Designing a minibinder against an Hsp90 ATPase activator-like protein

The target is an Activator of Hsp90 ATPase homolog 1-like protein from Actinomycetes, or possibly one domain of it. The site combines a strand near its N terminus, a helical stretch near its C terminus and the neighboring loops. All structures and binding effects described here are computed, and none is measured.

Target sequence: MRSTSARAEIEVAVDPLHAFTAFTAEIDQWWVPGPINYFRADVATGMEIEPGLGGRVLEHRDPHPALVIAEVIDWQPGRLLKLRGIVDDTETEIRFDPTVAGTRIRVHQYLLPGGTEAFLFWPNVLGWLIPYVEPSPSKGK

Starting 71-residue binder: GIYRMRYINKSGKKRVDFEFNDETGEFFITVTKTGEDDPDKVTEKRYKMDINGTPELVAIVAKNYAETYFQ

The two are predicted to dock like this:
């Protein structure tokens, strides 16, 4: 049985624009391929988010054409990224809110009407993002 | 309740431990690696996030994370 929605959040010690940039423009530097996170994880060669409204979220599979997994439907650098799933019937909202120590990153993904099942992998994504934006995490417990 | 899962790769040199508290939503990931040429060199890193998951969903997340980490 699977949830029709998921929430995951972390706090990172970088400003919101830094966090947004890491999440989007630098996604390929920290997004680790996994068998459930990718449509074809055995052949996936990279991830890309094209910036701006109408941009595509791409799973590269060189030398084959990239798989379009989602479309950017809201793009507010340092504040909000919203995605409409292409390979599934979901919307995913990623908010970047300033805190005293840095940025709270909040992910909310949900099924759209008519969707039957969504695999919610955002805890995985955030689990890989944390060590990327905070390169010395060994002091945390 | 508290839900725990552990995955170890074939060589035994990579291990991932998960702890999920379904009352608070706290989800911890602990990644442990033993050195390739030094069995006494062990590194451990622990990460925290907050999620609104069920134990069933978290089990799927944990398996996916471990499979990804083990490549």
């Amino acid at each position: 049985m699977r949830s029709t929605s998921a929430r995951a959040e972390i706090e990172v010690a970088v400003d919101p624009l830094h966090a947004f940039t890491a999440f989007t423009a630098e996604i390929d530097q920290w997004w680790v391929p996994g068998p459930i996170n990718y449509f074809r994880a055995d052949v996936a060669t990279g991830m890309e988010i094209e910036p701006g409204l109408g941009g595509r979220v791409l799973e590269h599979r060189d030398p084959h054409p990239a798989l379009v997994i989602a479309e950017v439907i809201d793009w507010q650098p340092g504040r909000l990224l919203k995605l409409r799933g292409i390979v599934d019937d979901t919307e995913t909202e990623i908010r970047f809110d300033p805190t005293v120590a840095g940025t709270r990153i909040r992910v909310h993904q949900y099924l759209l009407p008519g969707g039957t099942e969504a695999f919610l992998f955002w805890p995985n994504v955030l689990g890989w993002l944390i060590p990327y934006v905070e390169p010395s995490p060994s002091k945390g417990k | 309740g508290i839900y725990r899962m552990r995955y170890i790769n074939k060589s035994g040199k990579k291990r991932v431990d998960f702890e999920f508290n379904d009352e608070t939503g706290e989800f911890f990931i602990t990644v442990t690696k033993t050195g390739e040429d030094d069995p006494d060199k062990v590194t451990e890193k622990r990460y925290k996030m907050d999620i609104n998951g069920t134990p069933e969903l978290v089990a799927i997340v944990a398996k996916n994370y471990a499979e990804t980490y083990f490549q």

At the start, the binder's fourth strand and the following loop lie along the target's strand, with binder D50 and N52 making backbone hydrogen bonds to target E9 and R7. The binder's helix rests on target L120, P123, N124, G127 and W128. Each step edits the parent, meaning the best design so far, and is compared with it. Edited positions always belong to the binder.

Step 1 makes two helix edits, I to E at position 60 and N to Y at position 64. I60 has no steady target contact, while N64 touches target I36 and hydrogen-bonds to N124. Predicted affinity is lower. The variant has no reliable modelled pose, so its contacts are unknown, but tyrosine may be too long to reproduce the asparagine's hydrogen bond.

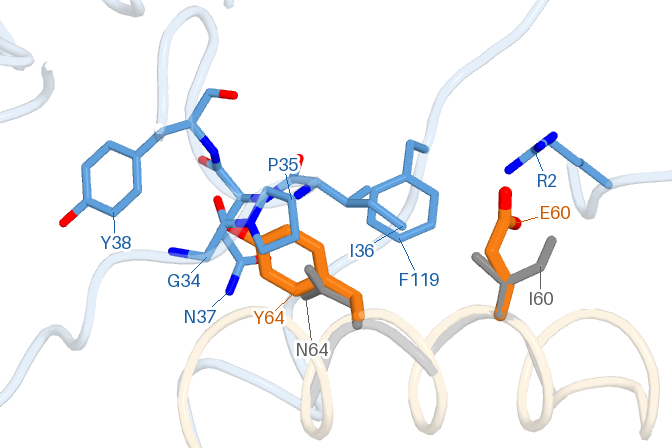
Y64 and E60 are overlaid on the parent's pose near target I36 and F119, with old side chains gray, new ones orange and target residues blue. Here and below, any dashes link polar atoms that lie close in one sampled model; the discussion ignores those that don't recur across predictions.

Step 2 changes E to F at position 56, E to M at position 67 and T to Y at position 68, all in the helix. E56 touches target M1, T68 meets V32 and W128, and E67 has no regular partner. The set is predicted to be harmful. Its placement is uncertain, though a ring may not fit where the small threonine sits.

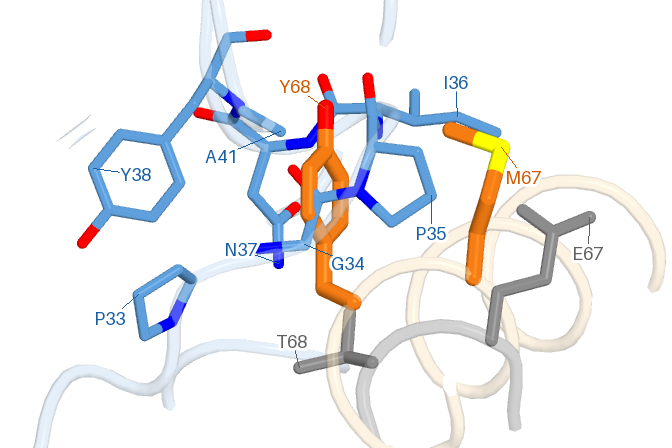
Y68 and M67 are overlaid on the parent's pose near target P33, P35 and I36.

Step 3 pairs R to F at position 46, in the fourth strand, with L to K at position 57, in the helix. Only L57 has a steady partner, target L120. The pair is computed to be unfavorable. No dependable pose emerges, but lysine's positive charge may sit poorly near target R2.

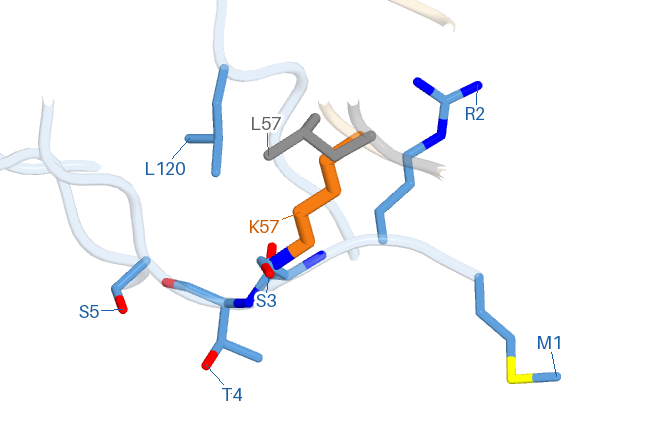
K57 is overlaid on the parent's pose near target R2, S3 and L120.

Step 4 tries R to Y at position 46 and N to H at position 64. R46 lacks a lasting contact, whereas N64 engages target I36 and N124. Predicted affinity is lower, and the new contacts are unresolved. Histidine can form hydrogen bonds, but perhaps not with the geometry of asparagine's amide.

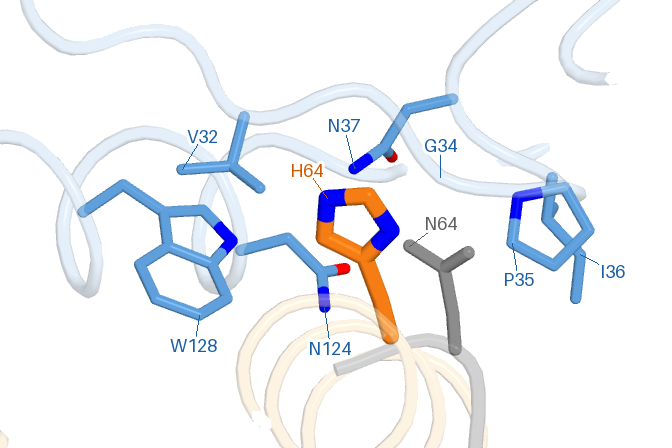
H64 is overlaid on the parent's pose near target I36, N124 and W128.

Step 5 edits the helix with Y to F at position 65 and T to N at position 68. Y65 lies against target G127 and W128, and T68 against V32 and W128. The combination is predicted to be deleterious, with no trustworthy pose. Losing either the tyrosine's hydroxyl or the threonine's methyl group could be responsible.

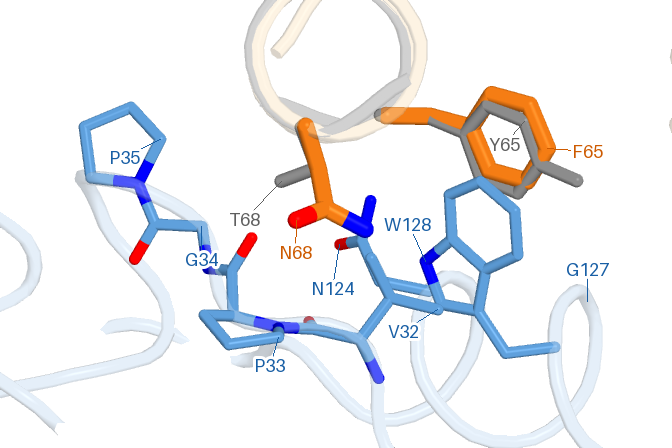
N68 and F65 are overlaid on the parent's pose near target V32, G127 and W128.

Step 6 edits the fourth strand with Y to F at position 47 and M to L at position 49. Y47 touches target I130, and M49 sits among I10, P123 and L126. Predicted affinity is lower. The binder cannot be placed reliably, but the result suggests that keeping these side chains hydrophobic is not enough.

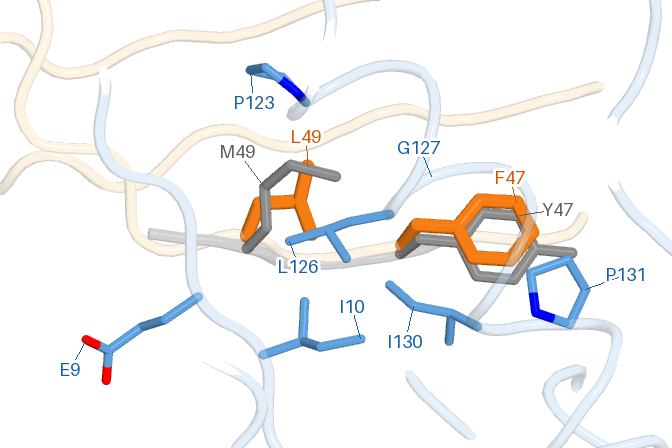
L49 and F47 are overlaid on the parent's pose near target I10, L126 and I130.

Step 7 combines M to L at position 49 with Y to R at position 69. M49 contacts target I10, P123 and L126, while Y69, in the helix, has no stable partner. This is computed to be unfavorable, and the pose is again uncertain. Leucine is common to steps 6 and 7, so its shape may be a poor fit, although neither step isolates it.

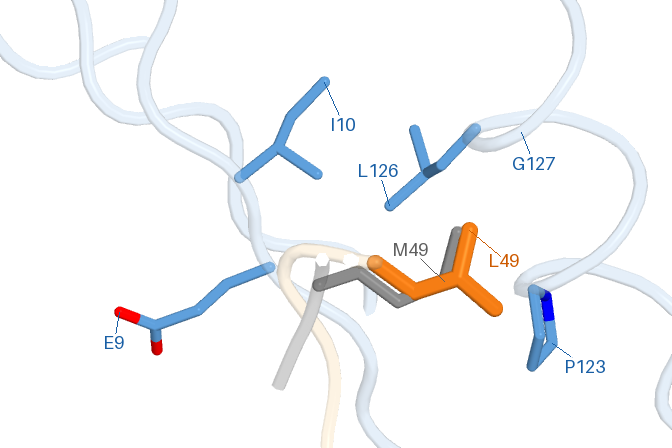
L49 is overlaid on the parent's pose near target I10, P123 and L126.

Step 8 changes M to I at position 49 and L to E at position 57. M49 occupies the patch formed by target I10, P123 and L126, and L57 leans on L120. Predicted affinity is much higher, and this variant becomes the parent. I49 keeps the same partners. E57 retains target L120, adds R2 and hydrogen-bonds to the backbone and side chain of S3, while binder K45 now touches target S136. Isoleucine's beta branching may steady the strand, and glutamate probably suits the target's polar N terminus, but their contributions cannot be separated.

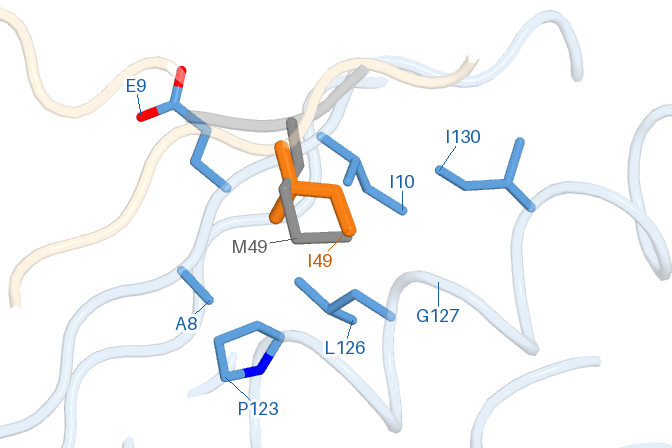
M to I at position 49 is shown with target I10, P123 and L126.

Step 9 makes K to E at position 45 and E to L at position 57. K45, in the fourth strand, touches target S136, and E57 engages R2, S3 and L120. The pair is predicted to be very harmful. There is no reliable pose, but leucine's side chain cannot make glutamate's hydrogen bonds, which plausibly accounts for part of the loss.

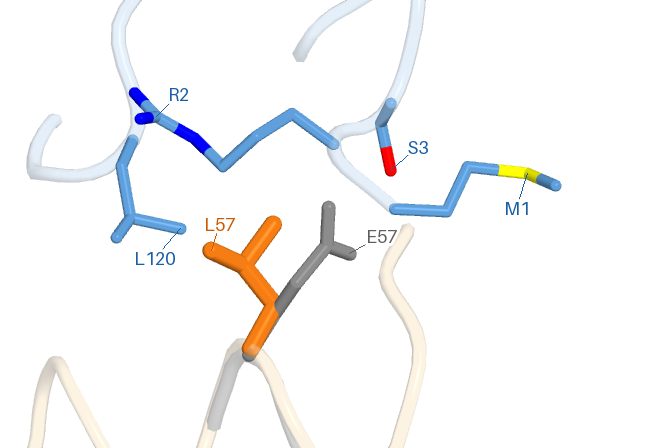
L57 is overlaid on the parent's pose near target R2, S3 and L120.

Step 10 brings F to I at position 27, in the third strand, and T to N at position 43, in the fourth. F27 reaches target P123, and T43 touches G140. Predicted affinity is much lower, with the new contacts undetermined. Removing an aromatic ring and a strand-favoring threonine may disturb the binder's own sheet.

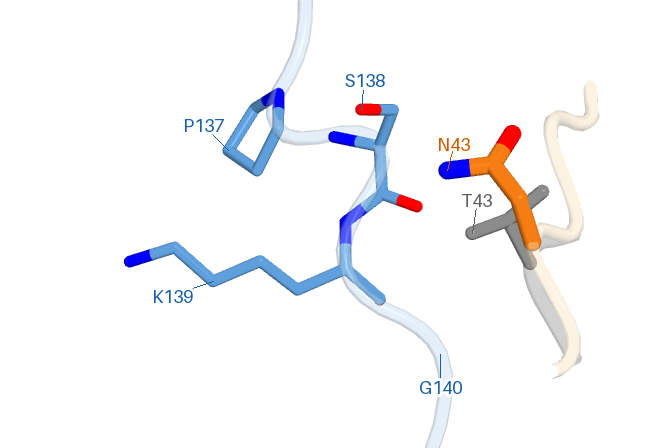
N43 is overlaid on the parent's pose near target P137, S138, K139 and G140.

Step 11 tests V to I at position 42 and N to W at position 64. V42, in the fourth strand, has no steady contact, while N64 now touches target F121 and still bonds to N124. The result is computed to be strongly unfavorable. The pose is unresolved, but a bulky indole could crowd the space and forfeit the hydrogen bond.

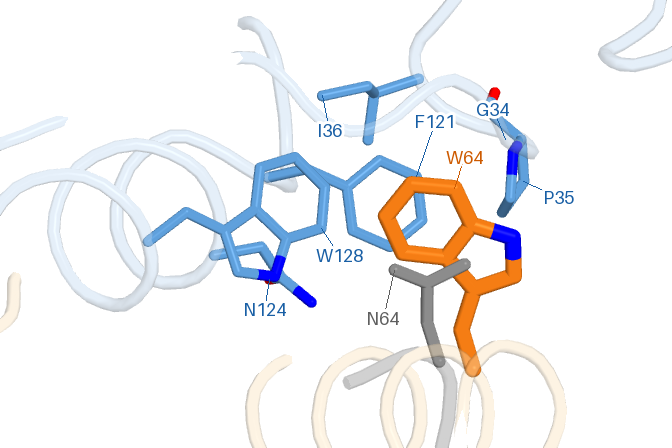
W64 is overlaid on the parent's pose near target I36, F121 and N124.

Step 12 makes V to R at position 42 and I to M at position 49. V42 has no regular partner, and I49 meets target I10, P123 and L126. Predicted affinity is much lower. R42 finds no steady contact and M49 keeps the same neighbors. Binder V61 gains target F121, but binder F27, K45 and Y47 lose target P123, S136 and P131, respectively. Isoleucine may seat the whole sheet better, although an effect of the arginine cannot be excluded.

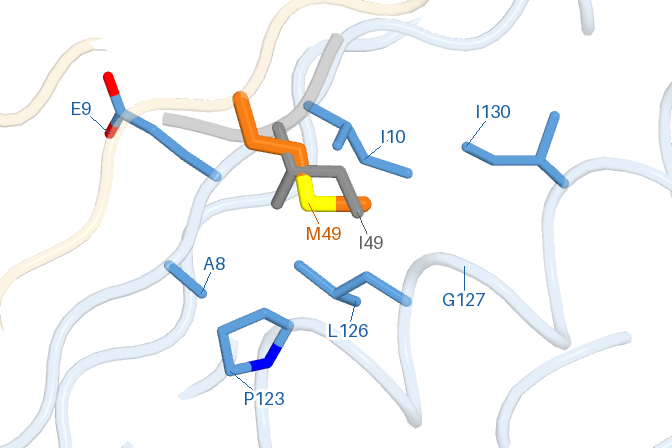
I to M at position 49 is shown with target I10, P123 and L126.

Step 13 edits the helix with V to M at position 61 and Y to F at position 65. V61 rests on target L120 and P123, with its backbone bonded to N124. Y65 touches target G127 and W128 and hydrogen-bonds to the G127 backbone. The edits are predicted to be highly deleterious, and give no dependable pose. Phenylalanine lacks the hydroxyl for that bond, and methionine may be too long.

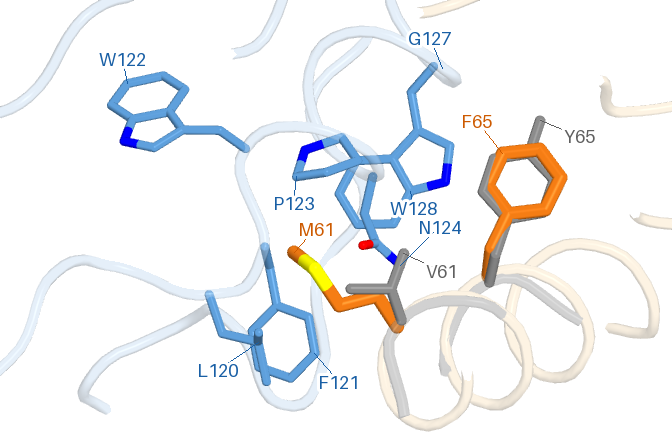
M61 and F65 are overlaid on the parent's pose near target L120, P123, G127 and W128.

Step 14 combines F to Y at position 27 with V to M at position 42. Of the old residues, only F27 consistently touches the target, at P123. Predicted affinity is much lower. With no reliable pose, the contacts do not explain the drop.

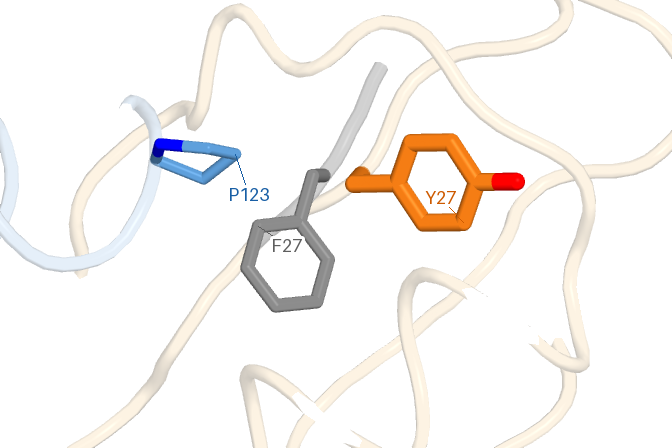
Y27 is overlaid on the parent's pose near target P123.

Step 15 changes K to R at position 45 and V to I at position 61. K45 touches target S136, and V61 engages L120, P123 and N124. The pair is predicted to be beneficial, and both edits pass into the new parent. R45 forms a salt bridge with target E134 and a hydrogen bond to its backbone. I61 keeps the valine's contacts, while binder F27 loses target P123. Arginine's long reach to an acidic partner is a plausible source of the gain, though it is not tested alone.

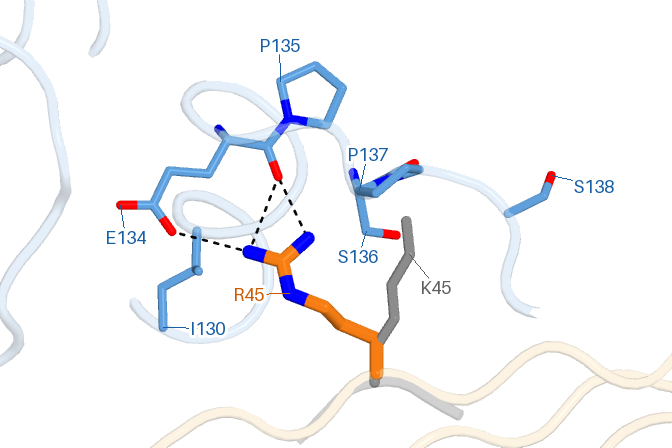
K to R at position 45 is shown with target E134, P135 and S136.

Step 16 makes R to E at position 45, G to Y at position 53 and I to V at position 61. R45 pairs with target E134, I61 engages L120, P123 and N124, and G53, in the loop before the helix, has no steady contact. Predicted affinity is higher, so this variant becomes the parent.

Y53 lies against target R2, A6, L120 and P123 and hydrogen-bonds to the L120 backbone. E45 touches target P137, and V61 keeps the isoleucine's partners. Binder F27 and I49 pick up target P123 and L126, respectively. Binder D50 exchanges a close approach to the like-charged target E9 for a salt bridge with R104, while binder E57 loses its bonds to target S3. The tyrosine may fill unused space well enough to outweigh the lost interactions, but the result belongs to all three edits.

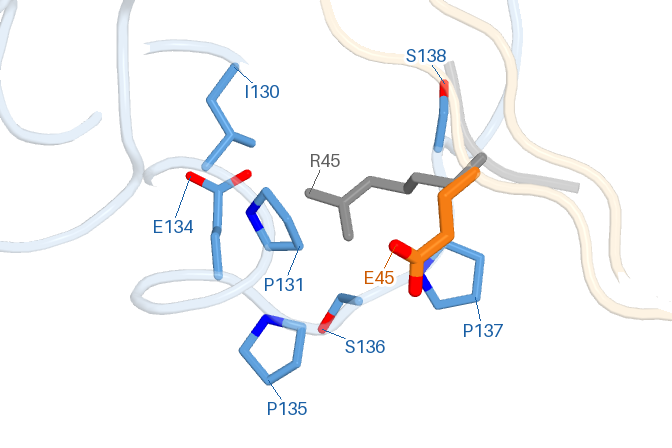
R to E at position 45 is shown with target E134, S136 and P137.

Step 17 tries N to F at position 64 and Y to V at position 65. N64 touches target I36 and F121 and bonds to N124. Y65 lies on target N124, G127 and W128 and bonds to the G127 backbone. The change is computed to be strongly unfavorable. The new contacts are unknown, but neither replacement has a side chain that can hydrogen-bond, which probably loosens the helix's hold.

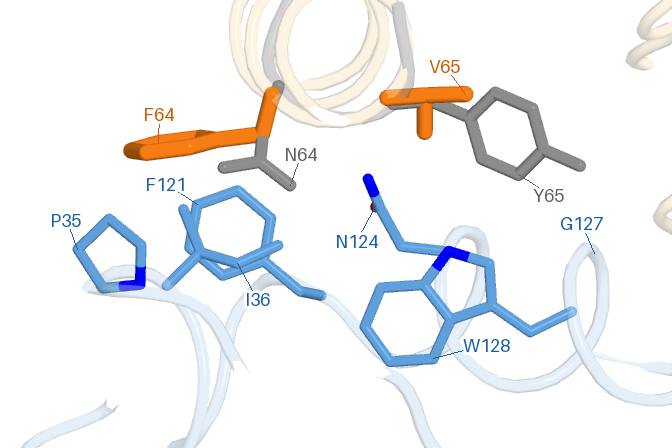
F64 and V65 are overlaid on the parent's pose near target I36, N124, G127 and W128.

Step 18 pairs N to Q at position 52 with V to R at position 61. N52, in the loop, touches target A6 and R7 and hydrogen-bonds to the backbones of S5 and R7. V61 sits on target L120 and P123. Predicted affinity is much lower, and no reliable pose is found. Glutamine may overshoot the backbone partners, and arginine would bring bulk and charge to a nonpolar surface.

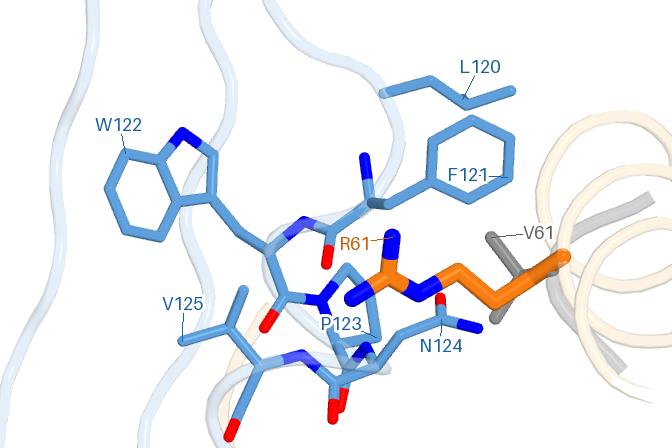
R61 is overlaid on the parent's pose near target L120, P123 and N124.

The best design overall comes from step 16, with much higher predicted affinity than the start and a confidently modelled interface. Its net edits are K to E at position 45, M to I at position 49, G to Y at position 53 and L to E at position 57.

Final sequence: GIYRMRYINKSGKKRVDFEFNDETGEFFITVTKTGEDDPDKVTEERYKIDINYTPEEVAIVAKNYAETYFQ

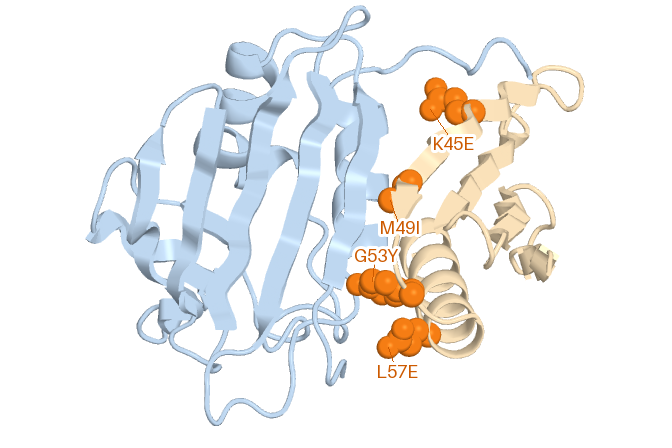
The whole final complex is shown with the target pale blue, the binder pale orange and the side chains that differ from the start as orange spheres.

Against this target, the predictions favor a binder that pairs with the strand and covers the hydrophobic surface around target P123. Binder D50 and N52 supply the backbone pairing, with an acid to meet target R104 and a short amide for further hydrogen bonds. Beside them, the favored designs have beta-branched I49 against target I10, P123 and L126, supported by binder F27, Y47 and I51. The best also places an aromatic side chain at position 53, over target L120 and P123, and a glutamate at 57 that forms a salt bridge with target R2. Position 45 appears more permissive, since improved designs carry either charge there.

Along the binder's helix, the predictions favor valine or isoleucine at 61, asparagine at 64 to bond with target N124, tyrosine at 65 to bond with the target G127 backbone, and a small threonine at 68. Because the edits come in groups, the cautions are inferences: avoid rings at 64, long side chains at 61, loss of the hydroxyl at 65, leucine or methionine at 49, and leucine or lysine at 57.